# Mutating a nanobody against a YbjN domain protein

The starting design was a nanobody (VHH) modelled against a YbjN domain-containing protein from a mine drainage metagenome. All structures and effects on binding described here were computed, and none was measured.

Target sequence: MIEEVVRGIEAALDEEWLLHDRDDDEDAFRVSFKSEGARYFAIAYRDDPTFVMIGSGWTLPDDVEFAEAVELANQLNAKKKLAKVAIWEEERDVLFTIETLAATGDEIQQHMERILDVLRDTAQSFFNTLRSDDAS

Starting nanobody: EVQLVESGGGLVQPGGSLRLSCAASGGTSFINKLGWFRQAPGKEREFVAAINWDSGSPAYADSVKGRFTISADNSKNTAYLQMNSLKPEDTAVYYCAKERGPDRYDWGQGTLVTVSS

The predicted pose of the binder on its target:
Amino acid sequence: MIEEVVRGIEAALDEEWLLHDRDDDEDAFRVSFKSEGARYFAIAYRDDPTFVMIGSGWTLPDDVEFAEAVELANQLNAKKKLAKVAIWEEERDVLFTIETLAATGDEIQQHMERILDVLRDTAQSFFNTLRSDDAS
Amino acid sequence: EVQLVESGGGLVQPGGSLRLSCAASGGTSFINKLGWFRQAPGKEREFVAAINWDSGSPAYADSVKGRFTISADNSKNTAYLQMNSLKPEDTAVYYCAKERGPDRYDWGQGTLVTVSS
Repeated sequence: MIEEVVRGIEAALDEEWLLHDRDDDEDAFRVSFKSEGARYFAIAYRDDPTFVMIGSGWTLPDDVEFAEAVELANQLNAKKKLAKVAIWEEERDVLFTIETLAATGDEIQQHMERILDVLRDTAQSFFNTLRSDDAS
Repeated sequence: EVQLVESGGGLVQPGGSLRLSCAASGGTSFINKLGWFRQAPGKEREFVAAINWDSGSPAYADSVKGRFTISADNSKNTAYLQMNSLKPEDTAVYYCAKERGPDRYDWGQGTLVTVSS
């Protein structure tokens, strides 16, 4: 019963022919998968079962300044629906996430393609802009 | 379940070198990274270095840049931290870490590095 949302996530991935792995722990149900060269995750927390986080993690290239990346992340966060871009300075993690409330696995399954499209588009916008700035 | 096994800690004189290893097995992560944190007595755990296995891109805390080098051997699921020009303030328990989500790390048991004359 508590796993219904996670089953909806897995069913959506199966419909997209995306291989995935479960890596649950005491805090959360965790699904990982790859799509079009990017690594994705989906998390549903045991103590907050209607909350779902789906995202993709990257590392900033060595030659990208943190302040430049944060400025771009803010611009994207201000303009993009659904997606959130967060950056950690020392770790150089860049995280693209969609956080949502879902009462059922069917809700996630119905929206999964759009979720993945938004995450992919946001990441492409981020890195393409950074590459264009570096080509001065 | 993720298992992280550190090795290579020990006692070394200031200016000396040590090489830490972390072998990872099991589990998956949202970023294909392996990293090192350290904790000195009475202080908070702090980031040291990490490497992304997909890109090979490293990241370093400012306090270790130029002295420490992180590398990876994908065939062994192992990351290495080469620590050169060691200082007494580098004395700490060094923990291997794997990111499981934006707010979740899995940790090794730690390996002690002591830099003392």

Residues are numbered sequentially along each chain, not by an antibody scheme. Mutations are always in the nanobody.

The nanobody lay across the target's strands and neighboring loops. In CDR1, Phe30 rested against the target's Phe41 and Leu95, while Lys33 formed a salt bridge with target Asp93. CDR2 paired its Asp54 with target Arg39, and the framework's Phe47 met target Glu90 and Glu91. From CDR3, Arg100 and Arg104 reached the target's acidic stretch from Asp23 to Asp27.

## Variant 1: position 101

Phenylalanine took the place of Gly101, a CDR3 residue that only grazed the target's Arg30 and Ile43.

The variant ranked far worse than the starting design, which was kept. No reliable binding pose emerged, so contacts cannot explain the loss. In this sequence context, the loop may not have accommodated a large ring.

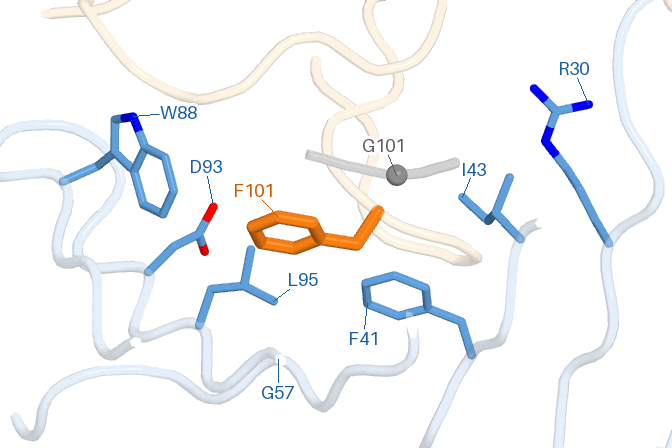
Phenylalanine in place of Gly101 near target Arg30, Phe41 and Ile43, with the old side chain gray, the new one orange and target residues blue. In every panel, a dashed line is a polar contact in that particular model; the text goes by what most predictions agree on, which may be fewer bonds.

## Variant 2: positions 100 and 105

This CDR3 variant had glutamine in place of Arg100 and asparagine in place of Tyr105. The arginine had formed salt bridges with target Asp23 and Asp25, while the tyrosine brushed target Glu91.

The result was a predicted loss, and neither mutation was retained. The nanobody's placement became uncertain. Removing a positive charge beside acidic residues is a plausible cause, though the mutations were not tested separately.

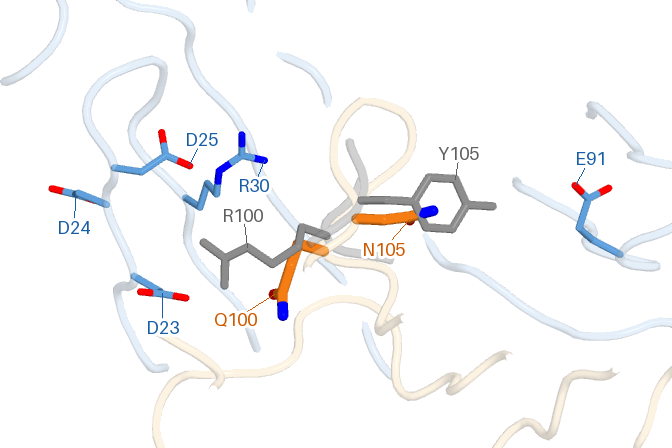
Glutamine in place of Arg100 and asparagine in place of Tyr105, with target Asp23, Asp25, Arg30 and Glu91.

## Variant 3: positions 58 and 102

Threonine replaced Pro58 in CDR2, and lysine replaced Pro102 in CDR3. Pro58 had made only slight contact with target Asp62, whereas Pro102 sat against target Phe41, Met53 and Leu95.

Together they were predicted to destabilize the complex greatly and were discarded. There was no dependable pose to inspect. Lysine would bring a charge to a hydrophobic patch, and losing either proline could also loosen its loop.

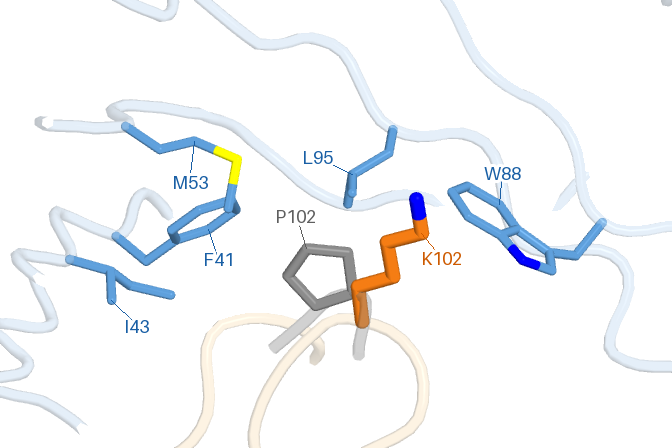
Lysine in place of Pro102, with target Phe41, Met53 and Leu95.

## Variant 4: position 57

Leucine went in place of Ser57, a CDR2 residue lying against target Thr59.

This brought a predicted gain, and the variant became the best design so far. Leucine kept the contact with target Thr59 and extended to target Pro61. Its longer, nonpolar side chain probably covered a piece of the target's loop that serine could not reach.

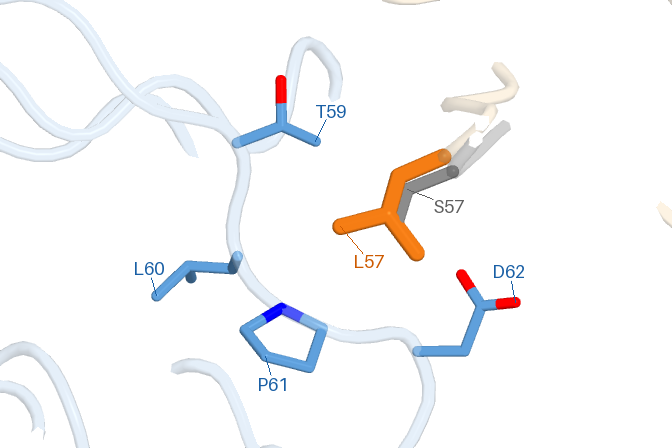
Leucine in place of Ser57, with target Thr59, Leu60, Pro61 and Asp62.

## Variant 5: positions 31 and 101

The Leu57 design received leucine in place of Ile31 in CDR1 and phenylalanine in place of Gly101. In that design Ile31 had no persistent target contact, and Gly101 still skimmed target Arg30 and Ile43.

The pair ranked worse and was dropped. The nanobody adopted a different pose, with Phe101 against target Gly57, Asp93 and Leu95, and Leu31 just reaching target Arg30 and Ile43. The ring had found a surface, but apparently in a less favorable overall arrangement.

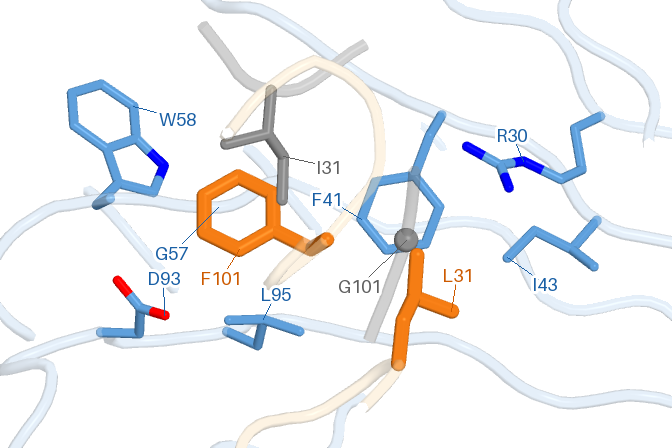
Leucine in place of Ile31 and phenylalanine in place of Gly101, with target Arg30, Ile43, Gly57, Asp93 and Leu95.

## Variant 6: position 54

Tyrosine was substituted for Asp54, the CDR2 residue that lay against target Arg39 and formed a salt bridge with it.

A large predicted loss followed, so aspartate stayed. The variant could not be docked with any certainty. Tyrosine can stack against arginine, but it is bulky and neutral, and this site probably depended on a compact negative charge.

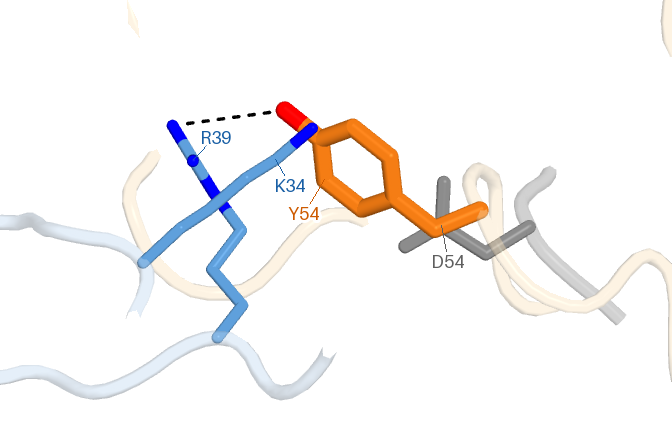
Tyrosine in place of Asp54, with target Lys34 and Arg39.

## Variant 7: positions 59 and 99

Lysines replaced both Ala59 in CDR2 and Glu99 in CDR3. The alanine had nestled against target Glu91 and Arg92, and the glutamate sat near the like charge of target Asp93.

This variant ranked far worse, gave no trustworthy pose and was set aside. Reversing the charge at 99 might have relieved repulsion, but a lysine at 59 could crowd and repel target Arg92. The effect of each remained unresolved.

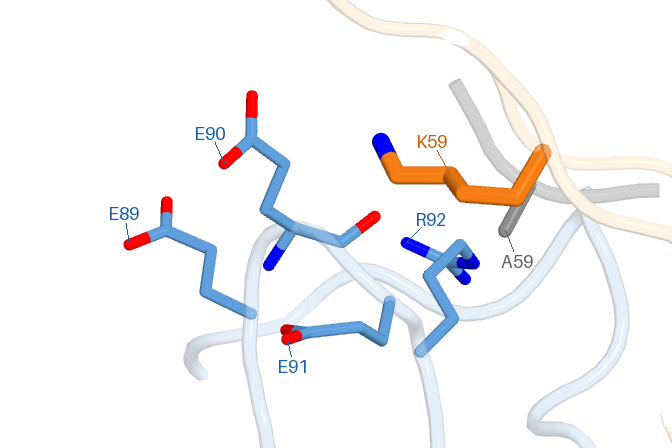
Lysine in place of Ala59, with target Glu90, Glu91 and Arg92.

## Variant 8: positions 101 and 104

Here phenylalanine in place of Gly101 was combined with tyrosine in place of Arg104. The glycine had only glancing contacts with target Arg30 and Ile43. The arginine formed salt bridges with target Asp25, Glu26 and Asp27, but also lay near the positive target Arg30.

The combination was predicted to stabilize the complex, and both mutations joined Leu57 in the best design so far. Phe101 spread across target Asp23, Arg30, Val31, Ser32 and Phe41, while Tyr104 leaned on target Arg30. In CDR1, Thr28 gained hydrogen bonds to target Asp21 and Ser32, and Ile31 reached target Trp58.

Broader packing and less repulsion near target Arg30 may have outweighed the lost salt bridges, including that from Arg100 to target Asp25. Since Phe101 had featured in variants 1 and 5, its value apparently depended on the surrounding sequence.

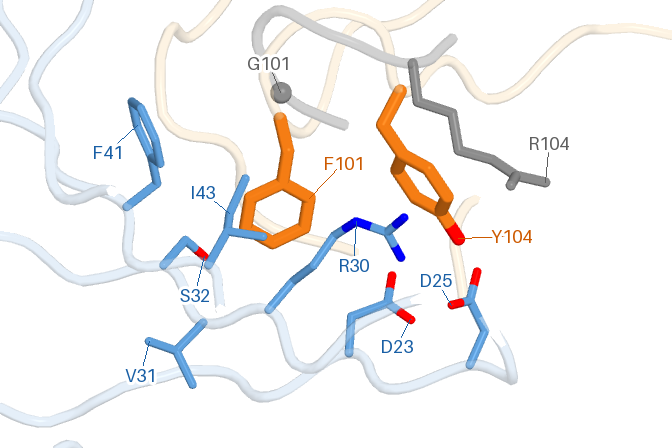
Phenylalanine in place of Gly101 and tyrosine in place of Arg104, with target Asp23, Asp25, Arg30, Val31, Ser32 and Phe41.

## Variant 9: position 31

Leucine in place of Ile31 was next tried alone. The isoleucine now rested on target Gly57 and Trp58.

The predicted loss was large, and Ile31 remained. The nanobody moved to another pose, where leucine made only faint contact with target Arg30. As the two residues are isomers, the position of the branch likely mattered, either for fit or for the shape of CDR1.

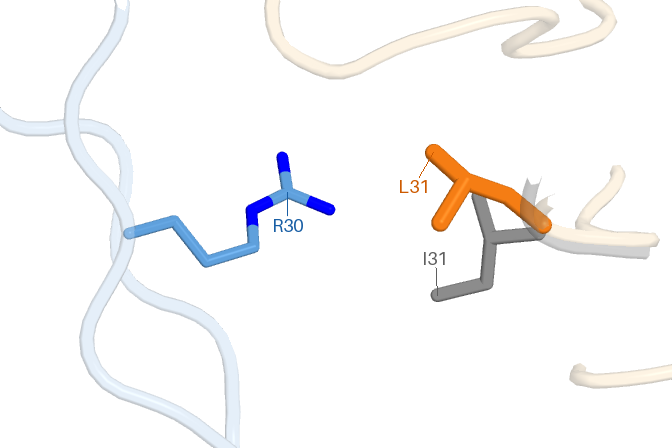
Leucine in place of Ile31 near target Arg30, with the old binder laid onto the new pose.

## Variant 10: positions 57 and 101

Arginine replaced Leu57, which by now spanned target Thr59, Pro61 and Asp62. Tryptophan replaced Phe101, which covered target Asp23, Phe41 and the strand from Arg30 to Ser32.

The variant ranked far worse and was not carried forward. Arg57 hydrogen-bonded to the backbone of target Thr59 but missed target Asp62. Trp101 kept most of the ring's contacts except target Asp23, and Thr28 lost its hydrogen bond to target Asp21. The nanobody's Asp103 gained polar contacts, so the size of the loss is not readily explained.

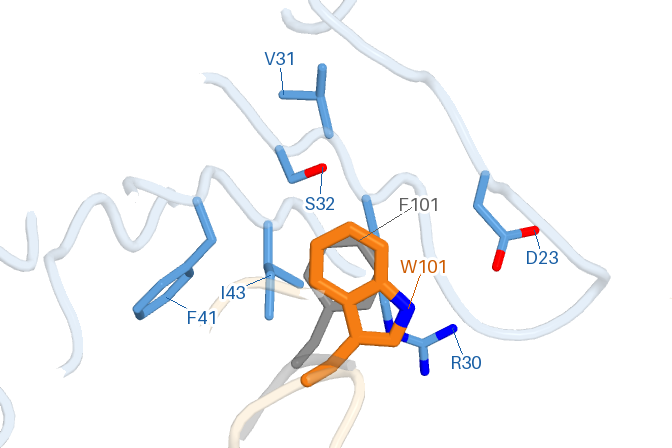
Tryptophan in place of Phe101, with target Asp23, Arg30, Val31, Ser32 and Phe41.

## Variant 11: positions 32 and 57

Glycine in place of Asn32 accompanied lysine in place of Leu57. The CDR1 asparagine had lain against target Arg39, and the leucine along target Thr59, Pro61 and Asp62.

These mutations were predicted to destabilize the complex severely, and both were rejected. In a changed pose, Gly32 had no lasting contact and Lys57 formed a salt bridge with target Asp47. That new charge pair apparently did not make up for abandoning the earlier contacts.

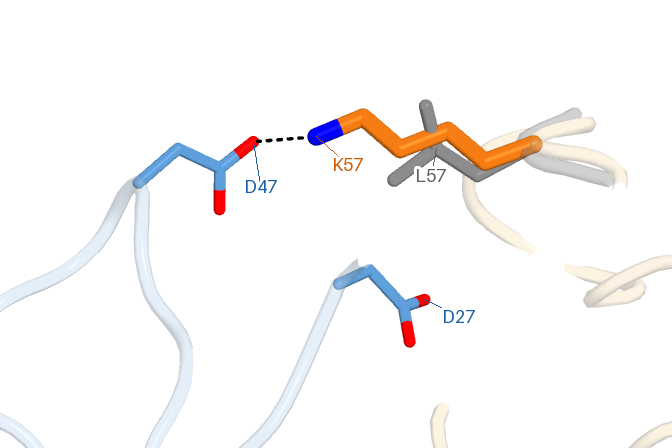
Lysine in place of Leu57 near target Asp27 and Asp47, with the old binder laid onto the new pose.

## Variant 12: positions 52 and 104

Histidine replaced Asn52, which hydrogen-bonded from CDR2 to target Thr59. Phenylalanine replaced Tyr104, which rested against target Arg30.

The outcome was a large predicted loss, leaving the best design so far unchanged. The pose shifted: His52 still touched target Thr59 but without the hydrogen bond, and Phe104 had no stable partner. Thr28 also lost its bonds to target Asp21 and Ser32 as CDR1 found other contacts. Either mutation could have disturbed the polar groups that positioned the loops.

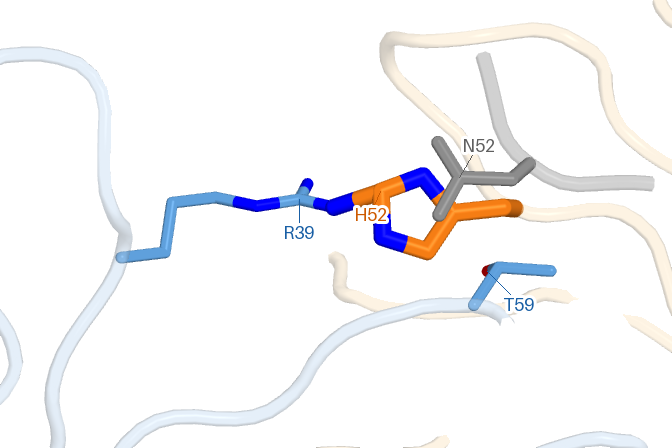
Histidine in place of Asn52, with target Arg39 and Thr59.

## Variant 13: position 31

Asparagine was put in place of Ile31, the CDR1 contact for target Gly57 and Trp58.

It ranked far worse, so isoleucine was again kept. No convincing pose was found. Taken with the leucine result, this suggests that the position needed both isoleucine's nonpolar character and its shape.

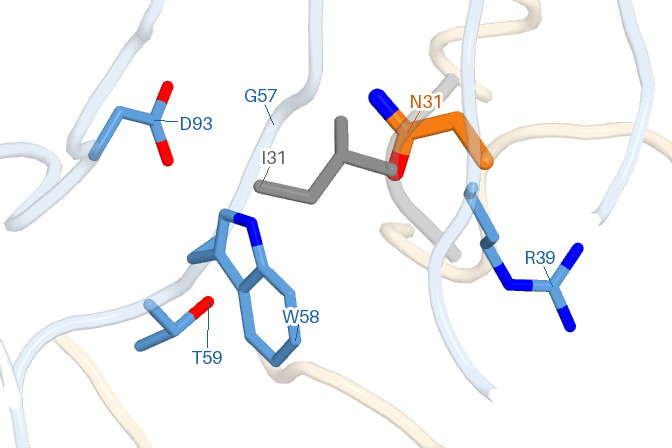
Asparagine in place of Ile31 near target Gly57 and Trp58, with the variant laid onto the earlier design's pose.

## Variant 14: positions 28 and 29

CDR1 received glutamate in place of Thr28 and glycine in place of Ser29. The threonine had hydrogen-bonded to target Asp21 and Ser32, while the serine lightly brushed target Ser32 and Arg39.

The pair produced a predicted gain and became part of the best design so far. Glu28 formed salt bridges with target Lys34 and Arg39, and Gly29 remained peripheral. In CDR3, Tyr104 gained a hydrogen bond to target Asp23, while Phe101 lost touch with target Phe41. Charge complementarity is the likeliest explanation, although glycine's flexibility may have contributed.

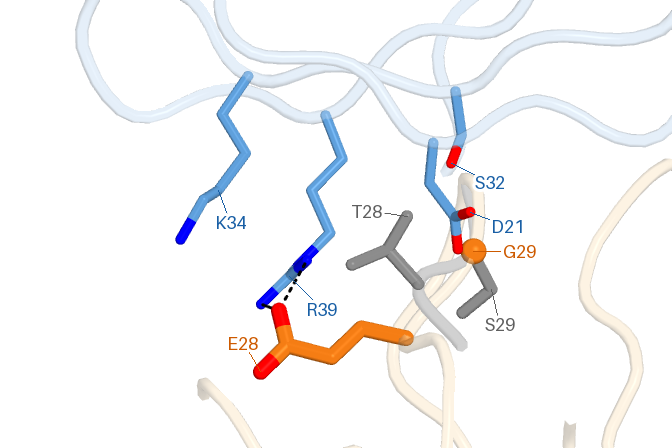
Glutamate in place of Thr28 and glycine in place of Ser29, with target Asp21, Ser32, Lys34 and Arg39.

## Variant 15: positions 57 and 100

Isoleucine took the place of Leu57, and threonine that of Arg100. The leucine had covered target Thr59, Pro61 and Asp62, and the arginine held a salt bridge with target Asp23.

This ranked far worse, and neither mutation was adopted. Ile57 reached only target Thr59, and Thr100 scarcely met target Asp23. Glu28 also lost its salt bridges, while Phe30 moved against target Arg39 and Tyr40. Shorter reach at either mutated site may have unsettled the wider interface.

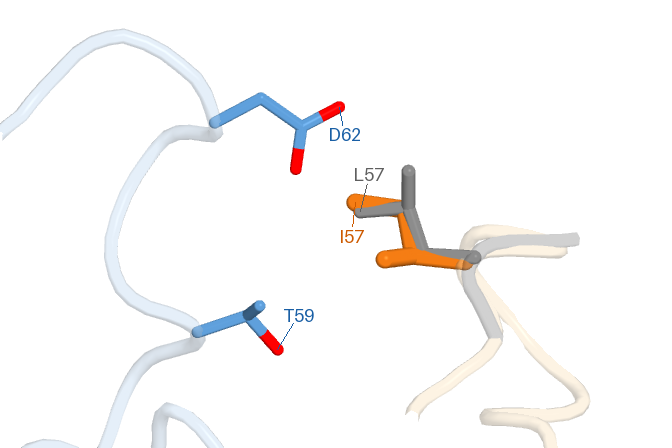
Isoleucine in place of Leu57 near target Thr59 and Asp62, with the old binder laid onto the new pose.

## Variant 16: position 101

Valine replaced Phe101, whose ring lay over target Asp23, Arg30, Val31 and Ser32.

The mutation was predicted to destabilize the complex, so phenylalanine stayed. Valine contacted target Arg30, Phe41 and Ile43 but no longer reached the ring's other partners. It was probably too small to cover the same stretch of strand.

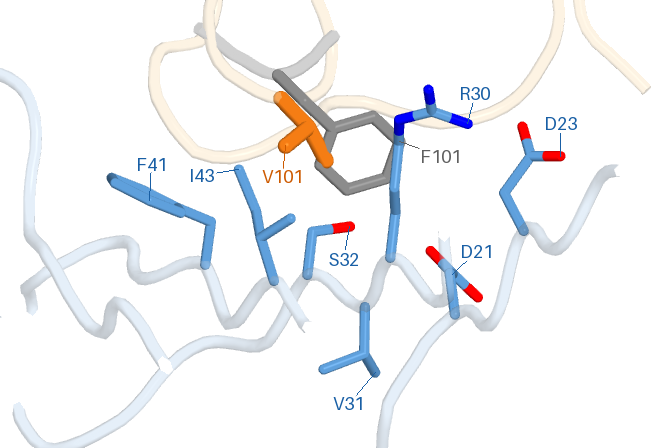
Valine in place of Phe101, with target Asp23, Arg30, Val31, Ser32, Phe41 and Ile43.

## The final design and what the target favors

The best design overall was variant 14, carrying Glu28, Gly29, Leu57, Phe101 and Tyr104. It ranked far better than the start, and its interface was predicted with confidence.

Final nanobody: EVQLVESGGGLVQPGGSLRLSCAASGGEGFINKLGWFRQAPGKEREFVAAINWDSGLPAYADSVKGRFTISADNSKNTAYLQMNSLKPEDTAVYYCAKERFPDYYDWGQGTLVTVSS

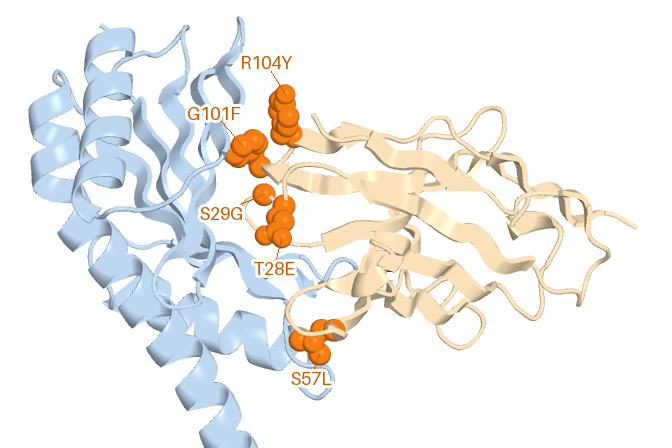
The whole final complex, with the target pale blue, the binder pale orange and the side chains that differ from the start as orange spheres.

The predictions favor charges matched to their local partners: the nanobody's Glu28 and Asp54 facing the target's basic Lys34 and Arg39, Arg100 facing target Asp23, and Lys33 facing target Asp93. They also favor specific nonpolar shapes, with Ile31 on target Gly57 and Trp58, and Leu57 along target Thr59 to Asp62. Phe30 and Pro102 cover target Phe41 in the final model, and Asn52 hydrogen-bonds to target Thr59.

Around target Arg30 and Asp23, the preferred arrangement is Phe101 together with Tyr104, a pairing whose benefit cannot be assigned to either alone. The predictions argue against leucine or asparagine at 31, tyrosine at 54 and valine at 101. With less certainty, because these came in paired mutations, they also discourage neutralizing Arg100, enlarging Phe101, and placing positive charges at 57, 59 or 102.